# Mutating a nanobody against a LytTR-type domain

The target is a bacterial HTH LytTR-type domain-containing protein.

Target sequence: MRYINTDKILAAQLTTPAENPLVGDDTRLIDVWFDGSAVRKQLFKKVHKTEQEAMAQELEQRGFIRSGNLLINPKAVLFAEMEHEIVGGLVTIGYQDNGKPVELKMETQAFKALCERLAKQEG

Starting nanobody (numbered sequentially, not by an antibody scheme): QLQLVESGGGLVQAGGSLRLSCTASGSSDHLGWFRQGPGKEREFVAVINVEDGSTYYVDSVKGRFTISRDNAKNTLYLQMNSLKSEDTAVYYCAASKLRNFKWDVYWGKGTRVTVSS

The predicted pose of the binder on its target:
């Protein structure tokens, strides 16, 4: 069992066969991106689904916001802009891919929750 | 755009062997084989993780099929031994690549394997 320092995680991605059919029935993937690293780091490529659920639960308890199969640390967010009330908003996080910040779409409920957290942090 | 081209399918007697190949035009994180038998849905057969070389197989082919990869040729193989009539299917090469938090999944056109009694 590997210990994970969740204080350094910017984002996590939970993968099931629905997102990537090549994972197989008994395995799940967890990919994590870290604060303070120039290199993307994957910690859990193959885990049982109960381990994936436990990781997701811990991150949500620490304040990560879940949007679909993504868990986003509010502290990683650079910008958040509402695009459409029904579809959701655009979120830019502080992880860089080839020198460019990464942009993600979040569904409306997760986006509003994120914006509420960002407003409190500004305060 | 990742392209996948399968080859090596054919007619083989039960108990025989066949080796499938798949050439990939670019890099990916996972490479694998699926198959679709007559009147059935496409099903997972085997996968290899490109980074660490680990493999995973559906139970019905364990011990009979071996997935492998030639890094220099960017070619995926499926060695199929002890073939059974239920292995008759169109076999598809597949790849997945994680980019910007999204999995892109690519499929080949398929190669037909027929196992006769």
């Amino acid at each position: 069992m590997r210990y994970i320092n969740t204080d350094k995680i910017l984002a996590a991605q939970l993968t099931t066969p629905a997102e990537n059919p090549l994972v197989g029935d008994d395995t799940r993937l967890i990919d994590v991106w870290f604060d303070g690293s120039a290199v993307r780091k994957q910690l859990f490529k193959k885990v049982h689904k109960t381990e994936q659920e436990a990781m997701a639960q811990e991150l949500e308890q620490r304040g990560f916001i879940r949007s679909g199969n993504l868990l986003i640390n509010p502290k990683a967010v650079l910008f958040a802009e509402m695009e459409h009330e029904i579809v959701g908003g655009l979120v830019t996080i502080g992880y860089q891919d080839n020198g460019k910040p990464v942009e993600l779409k979040m569904e409306t409920q997760a986006f509003k929750a994120l914006c509420e957290r960002l407003a409190k942090q500004e305060g | 755009q990742l392209q996948l081209v399968e080859s090596g399918g054919g007619l083989v007697q039960a108990g025989g062997s066949l080796r499938l190949s798949c050439t990939a035009s670019g890099s990916s994180d996972h490479l694998g084989w699926f198959r679709q038998g007559p009147g059935k849905e496409r099903e997972f057969v085997a996968v290899i993780n490109v980074e660490d070389g680990s493999t995973y197989y559906v139970d019905s082919v364990k011990g009979r099929f071996t997935i492998s990869r030639d890094n220099a040729k960017n070619t995926l193989y499926l060695q199929m031994n002890s073939l059974k009539s239920e292995d008759t299917a169109v076999y598809y090469c597949a790849a997945s690549k994680l980019r910007n938090f999204k999995w892109d999944v690519y499929w080949g056109k398929g190669t037909r394997v027929t196992v006769s009694s």

All structures and mutation effects here are computed predictions, not measurements.

## 1. Trp103 to Tyr

Binder Trp103 hydrogen-bonds to target Thr15 and lies against Thr15, Glu19, Asn20 and Leu29. The Tyr variant's affinity is estimated to be close to that of the parent sequence, the best design so far, which is replaced only when a variant improves on it.

Tyr gives up Glu19 and the Thr15 hydrogen bond, but bonds to target Asp31 and Gln42. These polar contacts may compensate for the smaller ring.

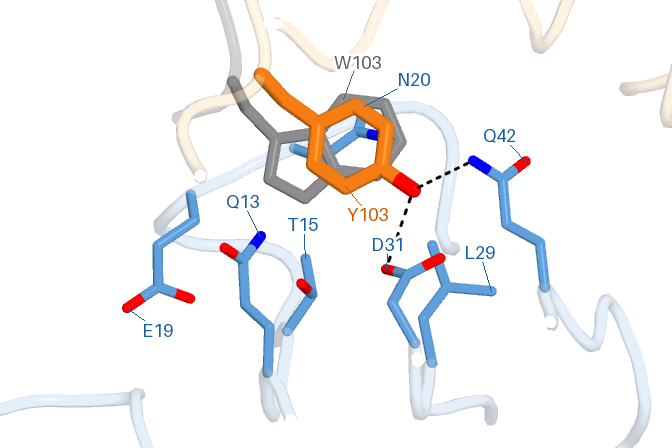
Trp103 to Tyr (old side chain gray, new orange), with target residues including Thr15, Asp31 and Gln42 in blue. Throughout, dashed lines are the polar contacts of just the one model drawn; the text goes by what most predictions agree on, which may be fewer bonds.

## 2. Val105 to His

Binder Val105 rests against target Pro21. The predicted binding outcome for His, compared with the parent sequence, is a large loss.

The variant cannot be placed reliably on the target. A larger, polar ring probably suits this nonpolar contact poorly.

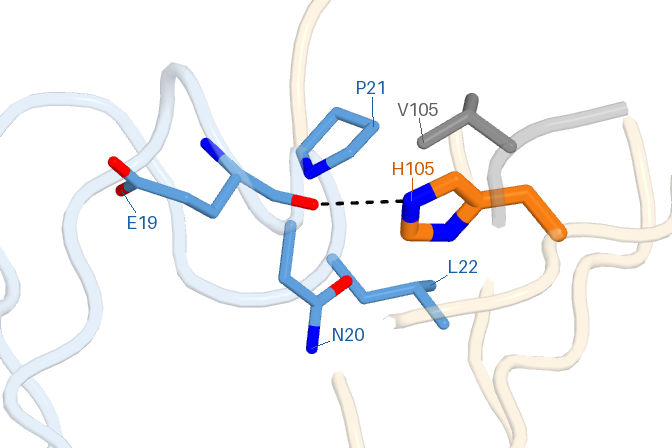
Val105 to His, near target Asn20, Pro21 and Leu22.

## 3. Asn49 to Tyr and Trp103 to Thr

Binder Asn49 has no consistent partner, while Trp103 covers the target patch around Thr15 and Leu29. In this variant, the modelled interaction is greatly weakened.

No dependable binding geometry emerges. Thr may be too small to replace an aromatic ring, though this pair alone cannot assign blame.

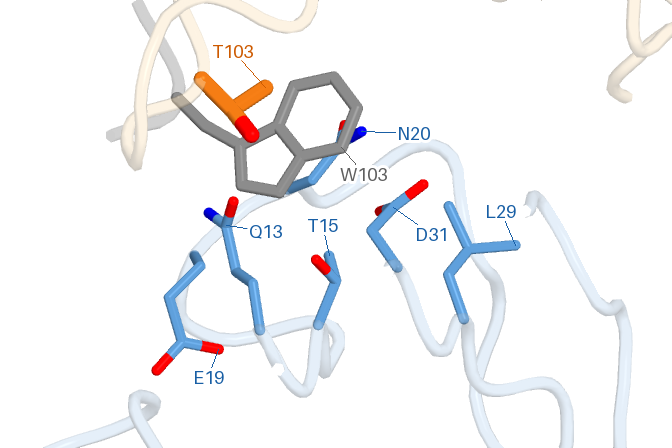
Trp103 to Thr, with target Thr15, Glu19, Asn20 and Leu29.

## 4. Glu51 to Asp

Binder Glu51 only grazes target Gln42. Against the parent sequence, the Asp variant is predicted to be about equivalent.

The shorter acid forms a salt bridge with target Lys45, and binder Phe44 meets target Gly24. Pairing charges costs them some hydration, which may explain the lack of benefit.

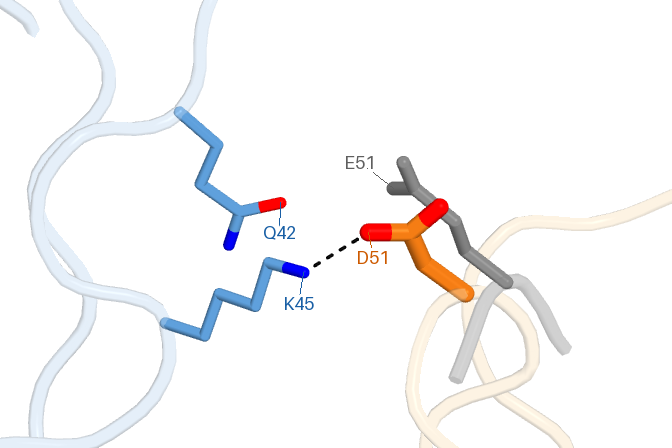
Glu51 to Asp, beside target Gln42 and Lys45.

## 5. Ser54 to Phe and Phe101 to Pro

Binder Ser54 makes no stable contact. Binder Phe101 sits among target Ala11, Trp33, Leu70, Ile93, Val102 and Leu104, with a backbone hydrogen bond to Gln13. Following both mutations, computed affinity decreases sharply.

The complex becomes uncertain. Proline restricts the backbone and lacks an amide hydrogen, so it may distort the binding loop, but Phe54 could also contribute.

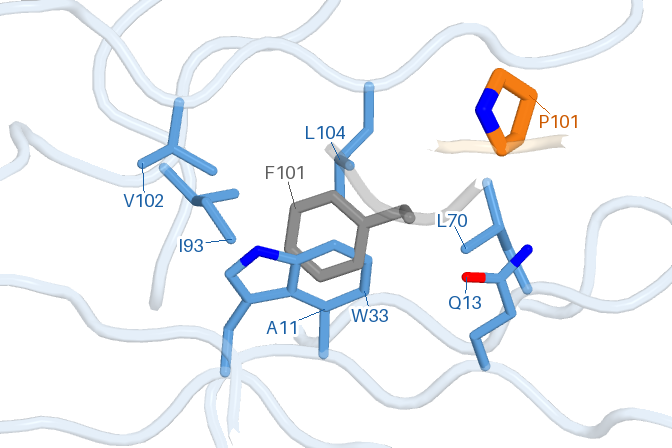
Phe101 to Pro, among target Gln13, Trp33, Leu70 and Leu104.

## 6. Glu51 to Tyr and Trp103 to Leu

Binder Glu51 brushes target Gln42, and Trp103 spans target Thr15, Glu19, Asn20 and Leu29. In silico, these mutations should lower affinity substantially.

There is no trustworthy arrangement to inspect. Read with the Tyr and Thr variants, this suggests that position 103 needs an aromatic ring, although neither Leu nor Thr is tested alone.

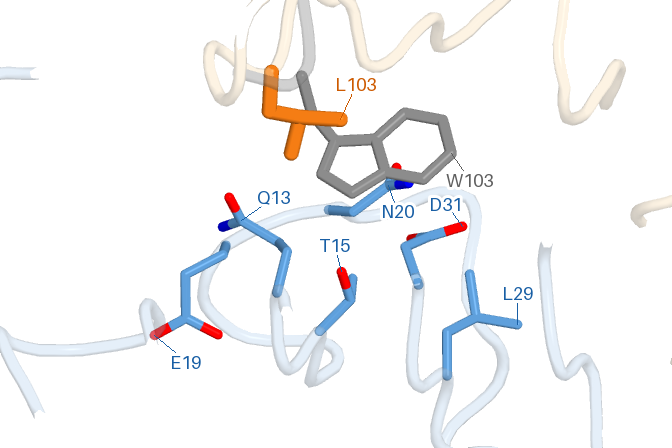
Trp103 to Leu, with target Thr15, Asn20 and Leu29.

## 7. His30 to Tyr

Binder His30 leans on target Leu22. The Tyr variant's estimated affinity is near that of the parent sequence.

Tyr keeps Leu22 and reaches target Leu29. However, binder Leu98 loses target Asp31 and binder Phe101 loses target Ala11, so the changes may cancel.

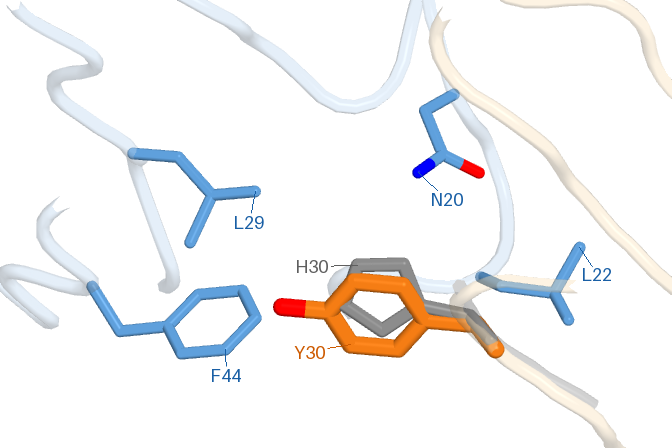
His30 to Tyr, near target Asn20, Leu22 and Leu29.

## 8. Leu31 to Met

Binder Leu31 has only marginal contact with target Leu22. The predicted binding outcome for Met is a wash.

Met is equally peripheral. Exchanging similar hydrophobic side chains here probably leaves the binding surface much as it is.

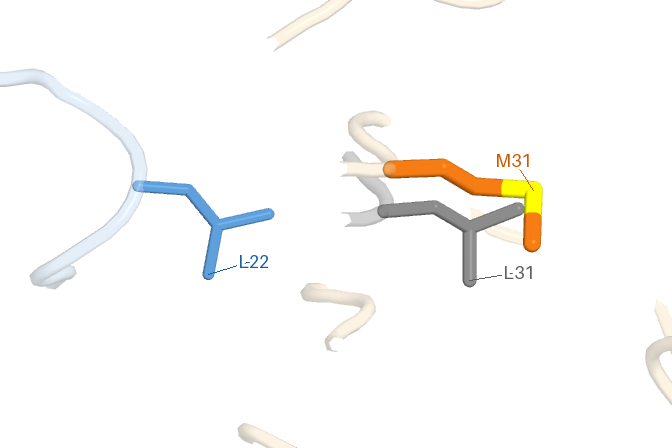
Leu31 to Met, with target Leu22.

## 9. Asn49 to Tyr

Binder Asn49 makes no lasting contact with the target. In the Tyr variant, the modelled interaction is strengthened, and this becomes the parent sequence.

Tyr lies against target Leu29 and Lys45, while binder Asp52 gains a salt bridge to that lysine. The ring likely spans a gap that Asn cannot. This also points to Thr103 as the problem in variant 3.

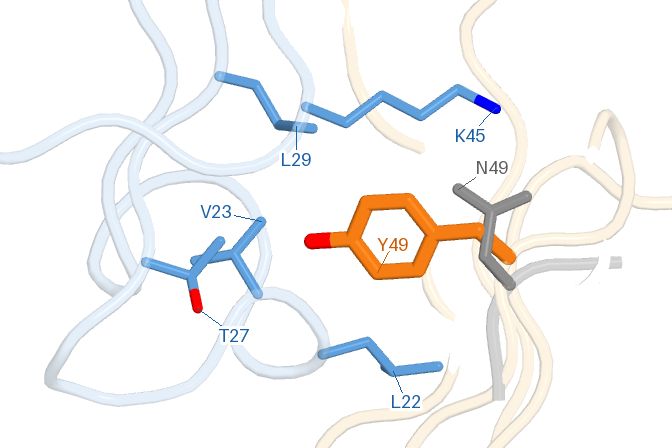
Asn49 to Tyr, beside target Val23, Leu29 and Lys45.

## 10. Phe101 to Asn

Binder Phe101 now contacts target Ala11, Trp33, Leu70, Val102 and Leu104, with its backbone bonded to Gln13. Against the parent sequence, the Asn variant is predicted to bind more strongly, and it is carried forward.

Asn retains Leu70 and Leu104, meets target Lys105 and hydrogen-bonds to its backbone. Binder Leu98 loses target Trp33. A well-placed polar bond apparently outweighs the lost packing, so removal of the ring is unlikely to explain variant 5 by itself.

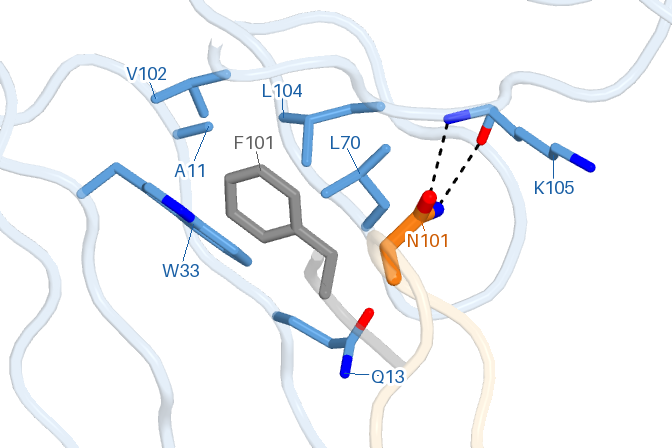
Phe101 to Asn, with target Trp33, Leu70, Leu104 and Lys105.

## 11. Ser96 to Tyr

Binder Ser96 hydrogen-bonds to target Asn20. With Tyr here, computed affinity decreases steeply.

The binder has no reliable placement. Both side chains carry a hydroxyl, but Tyr holds it much farther out, on a ring that probably crowds the target.

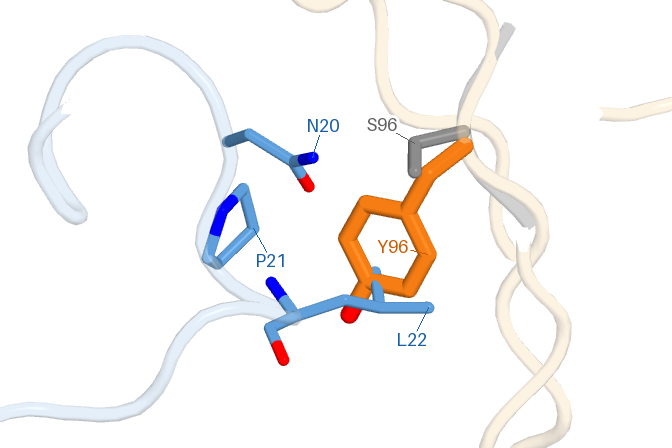
Ser96 to Tyr, laid onto the parent's pose beside target Asn20, Pro21 and Leu22.

## 12. Glu51 to Asp and Ala95 to Ser

Binder Glu51 and Ala95 lightly touch target Leu43 and Leu22, respectively. In silico, the pair should raise affinity, and both mutations enter the parent sequence.

Asp51 forms a salt bridge with target Lys45, while Ser95 stays marginal. Elsewhere, binder Asp29 pairs with target Arg40, binder His30 bonds to target Gln42, and binder Phe44 meets target Asp25. Asp51 alone is neutral in variant 4, so the gain may reflect Ser95, the changed parent or their combination with Asp51.

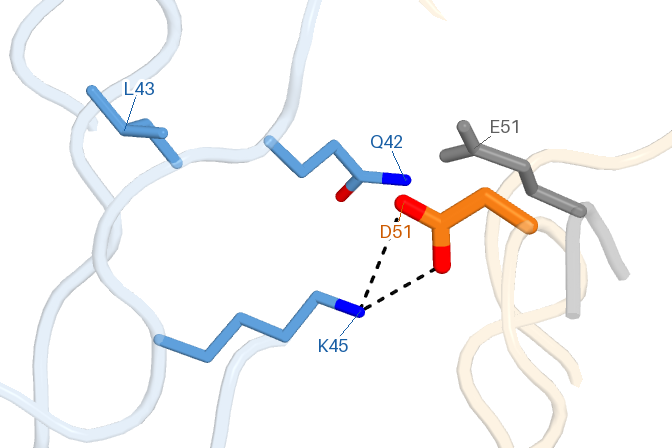
Glu51 to Asp, near target Gln42, Leu43 and Lys45.

## 13. Trp103 to Tyr

Binder Trp103 still bonds to target Thr15 and covers Glu19, Asn20 and Leu29. The Tyr variant's affinity is estimated to be similar to the parent's, so Trp stays.

Tyr bonds to target Asp31, and the binder gains contacts with target Lys41 and Glu103. The recently added Arg40, Gln42 and Asp25 contacts disappear, suggesting another even trade.

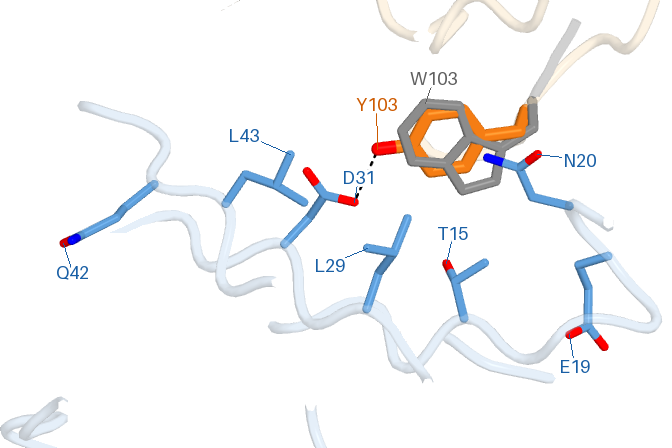
Trp103 to Tyr, with target Thr15, Asn20, Leu29 and Asp31.

## 14. Tyr49 to Phe and Asp51 to Glu

Binder Tyr49 now hydrogen-bonds to the backbone of target Val23 and contacts Val23, Leu29, Gln42 and Lys45. Binder Asp51 pairs with that lysine. The predicted binding outcome for the double mutation is a loss.

Phe, lacking the hydroxyl, loses Val23, and Glu exchanges the salt bridge for a bond to the Gln42 backbone. Packing against target Asp25 also goes. Either mutation could be responsible.

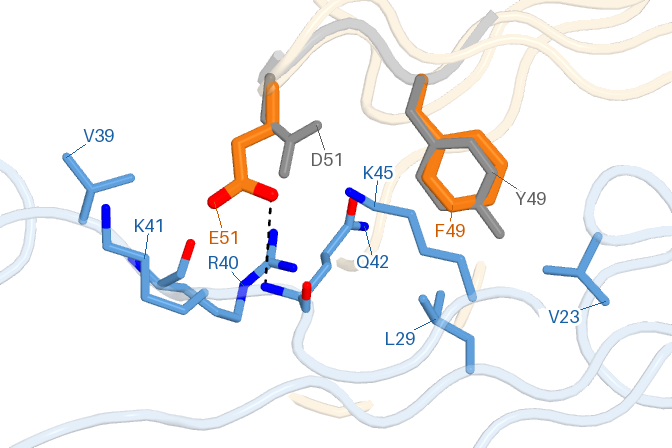
Tyr49 to Phe and Asp51 to Glu, with target Val23, Leu29, Gln42 and Lys45.

## 15. Tyr49 to Thr and Val105 to Trp

Binder Tyr49 reaches across target Val23, Leu29, Gln42 and Lys45, while binder Val105 now touches target Asn20. In this variant, the modelled interaction is severely weakened.

Thr bonds to target Lys46 but loses the ring's contacts, and Trp settles on target Pro21. Binder Asp29 and His30 lose polar contacts. Too little bulk at 49, too much at 105, or both may shift the binder.

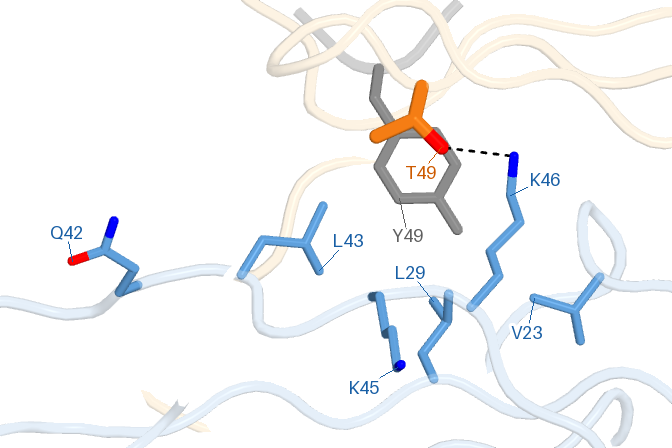
Tyr49 to Thr, near target Val23, Leu29, Lys45 and Lys46.

## 16. Tyr49 to Phe and Ser96 to Gly

Binder Tyr49 and Ser96 hydrogen-bond to the target's Val23 backbone and Asn20, respectively. Against the parent sequence, predicted binding is far weaker.

Both bonds vanish. Phe keeps target Leu29 and Lys45, Gly merely skims target Leu22, and binder Val47 loses its hold on that leucine. The missing hydroxyls plausibly matter, but their effects cannot be separated.

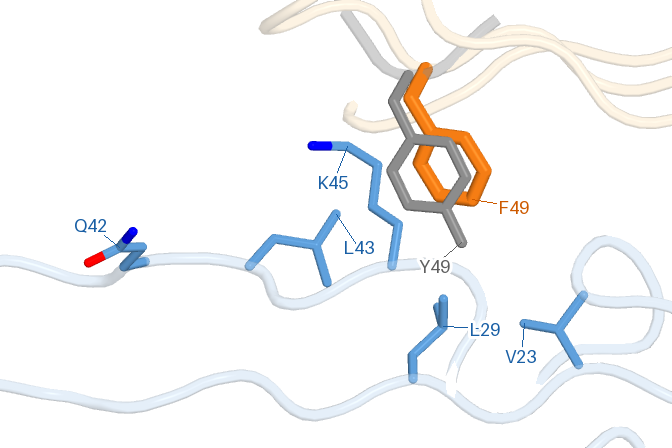
Tyr49 to Phe, beside target Val23, Leu29 and Lys45.

## What the target wants from a binder

The best design is variant 12, carrying Asn49 to Tyr, Glu51 to Asp, Ala95 to Ser and Phe101 to Asn. It is predicted to bind far better than the start, with a confidently modelled interface.

Final sequence: QLQLVESGGGLVQAGGSLRLSCTASGSSDHLGWFRQGPGKEREFVAVIYVDDGSTYYVDSVKGRFTISRDNAKNTLYLQMNSLKSEDTAVYYCASSKLRNNKWDVYWGKGTRVTVSS

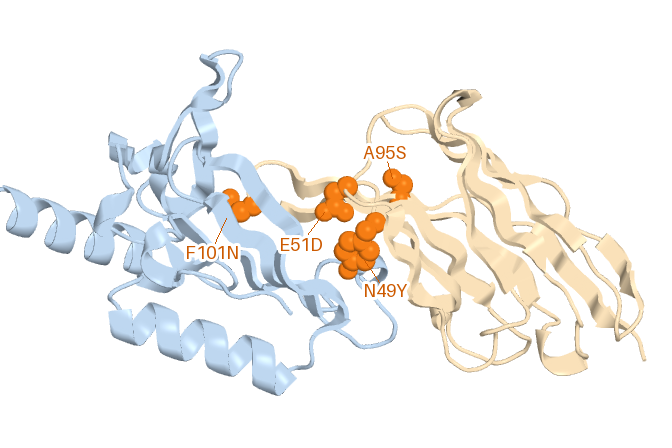
The final complex, with the target pale blue, the binder pale orange and the mutated side chains as orange spheres.

The predictions favor a binder that cradles target Pro21 and Leu22, here using His30, Phe34, Val47, Ala94 and Trp107. Around this core, they favor Trp or Tyr at binder position 103 to cover target Thr15, Asn20 and Leu29, and Tyr at 49 to combine packing with a bond to the target backbone.

Small polar side chains suit two other binder positions: Ser96 bonds to target Asn20, and Asn101 to the backbone of target Lys105. Binder Asp29, Asp51 and Asp52 complement target Arg40 and Lys45, although an added salt bridge does not guarantee a gain.

The clearest choices to avoid are bulky Tyr at 96 and His in place of compact Val105. On the weaker evidence of paired mutations, the predictions also disfavor a nonaromatic residue at 103, Pro at 101, Gly at 96, and Phe or Thr in place of Tyr49.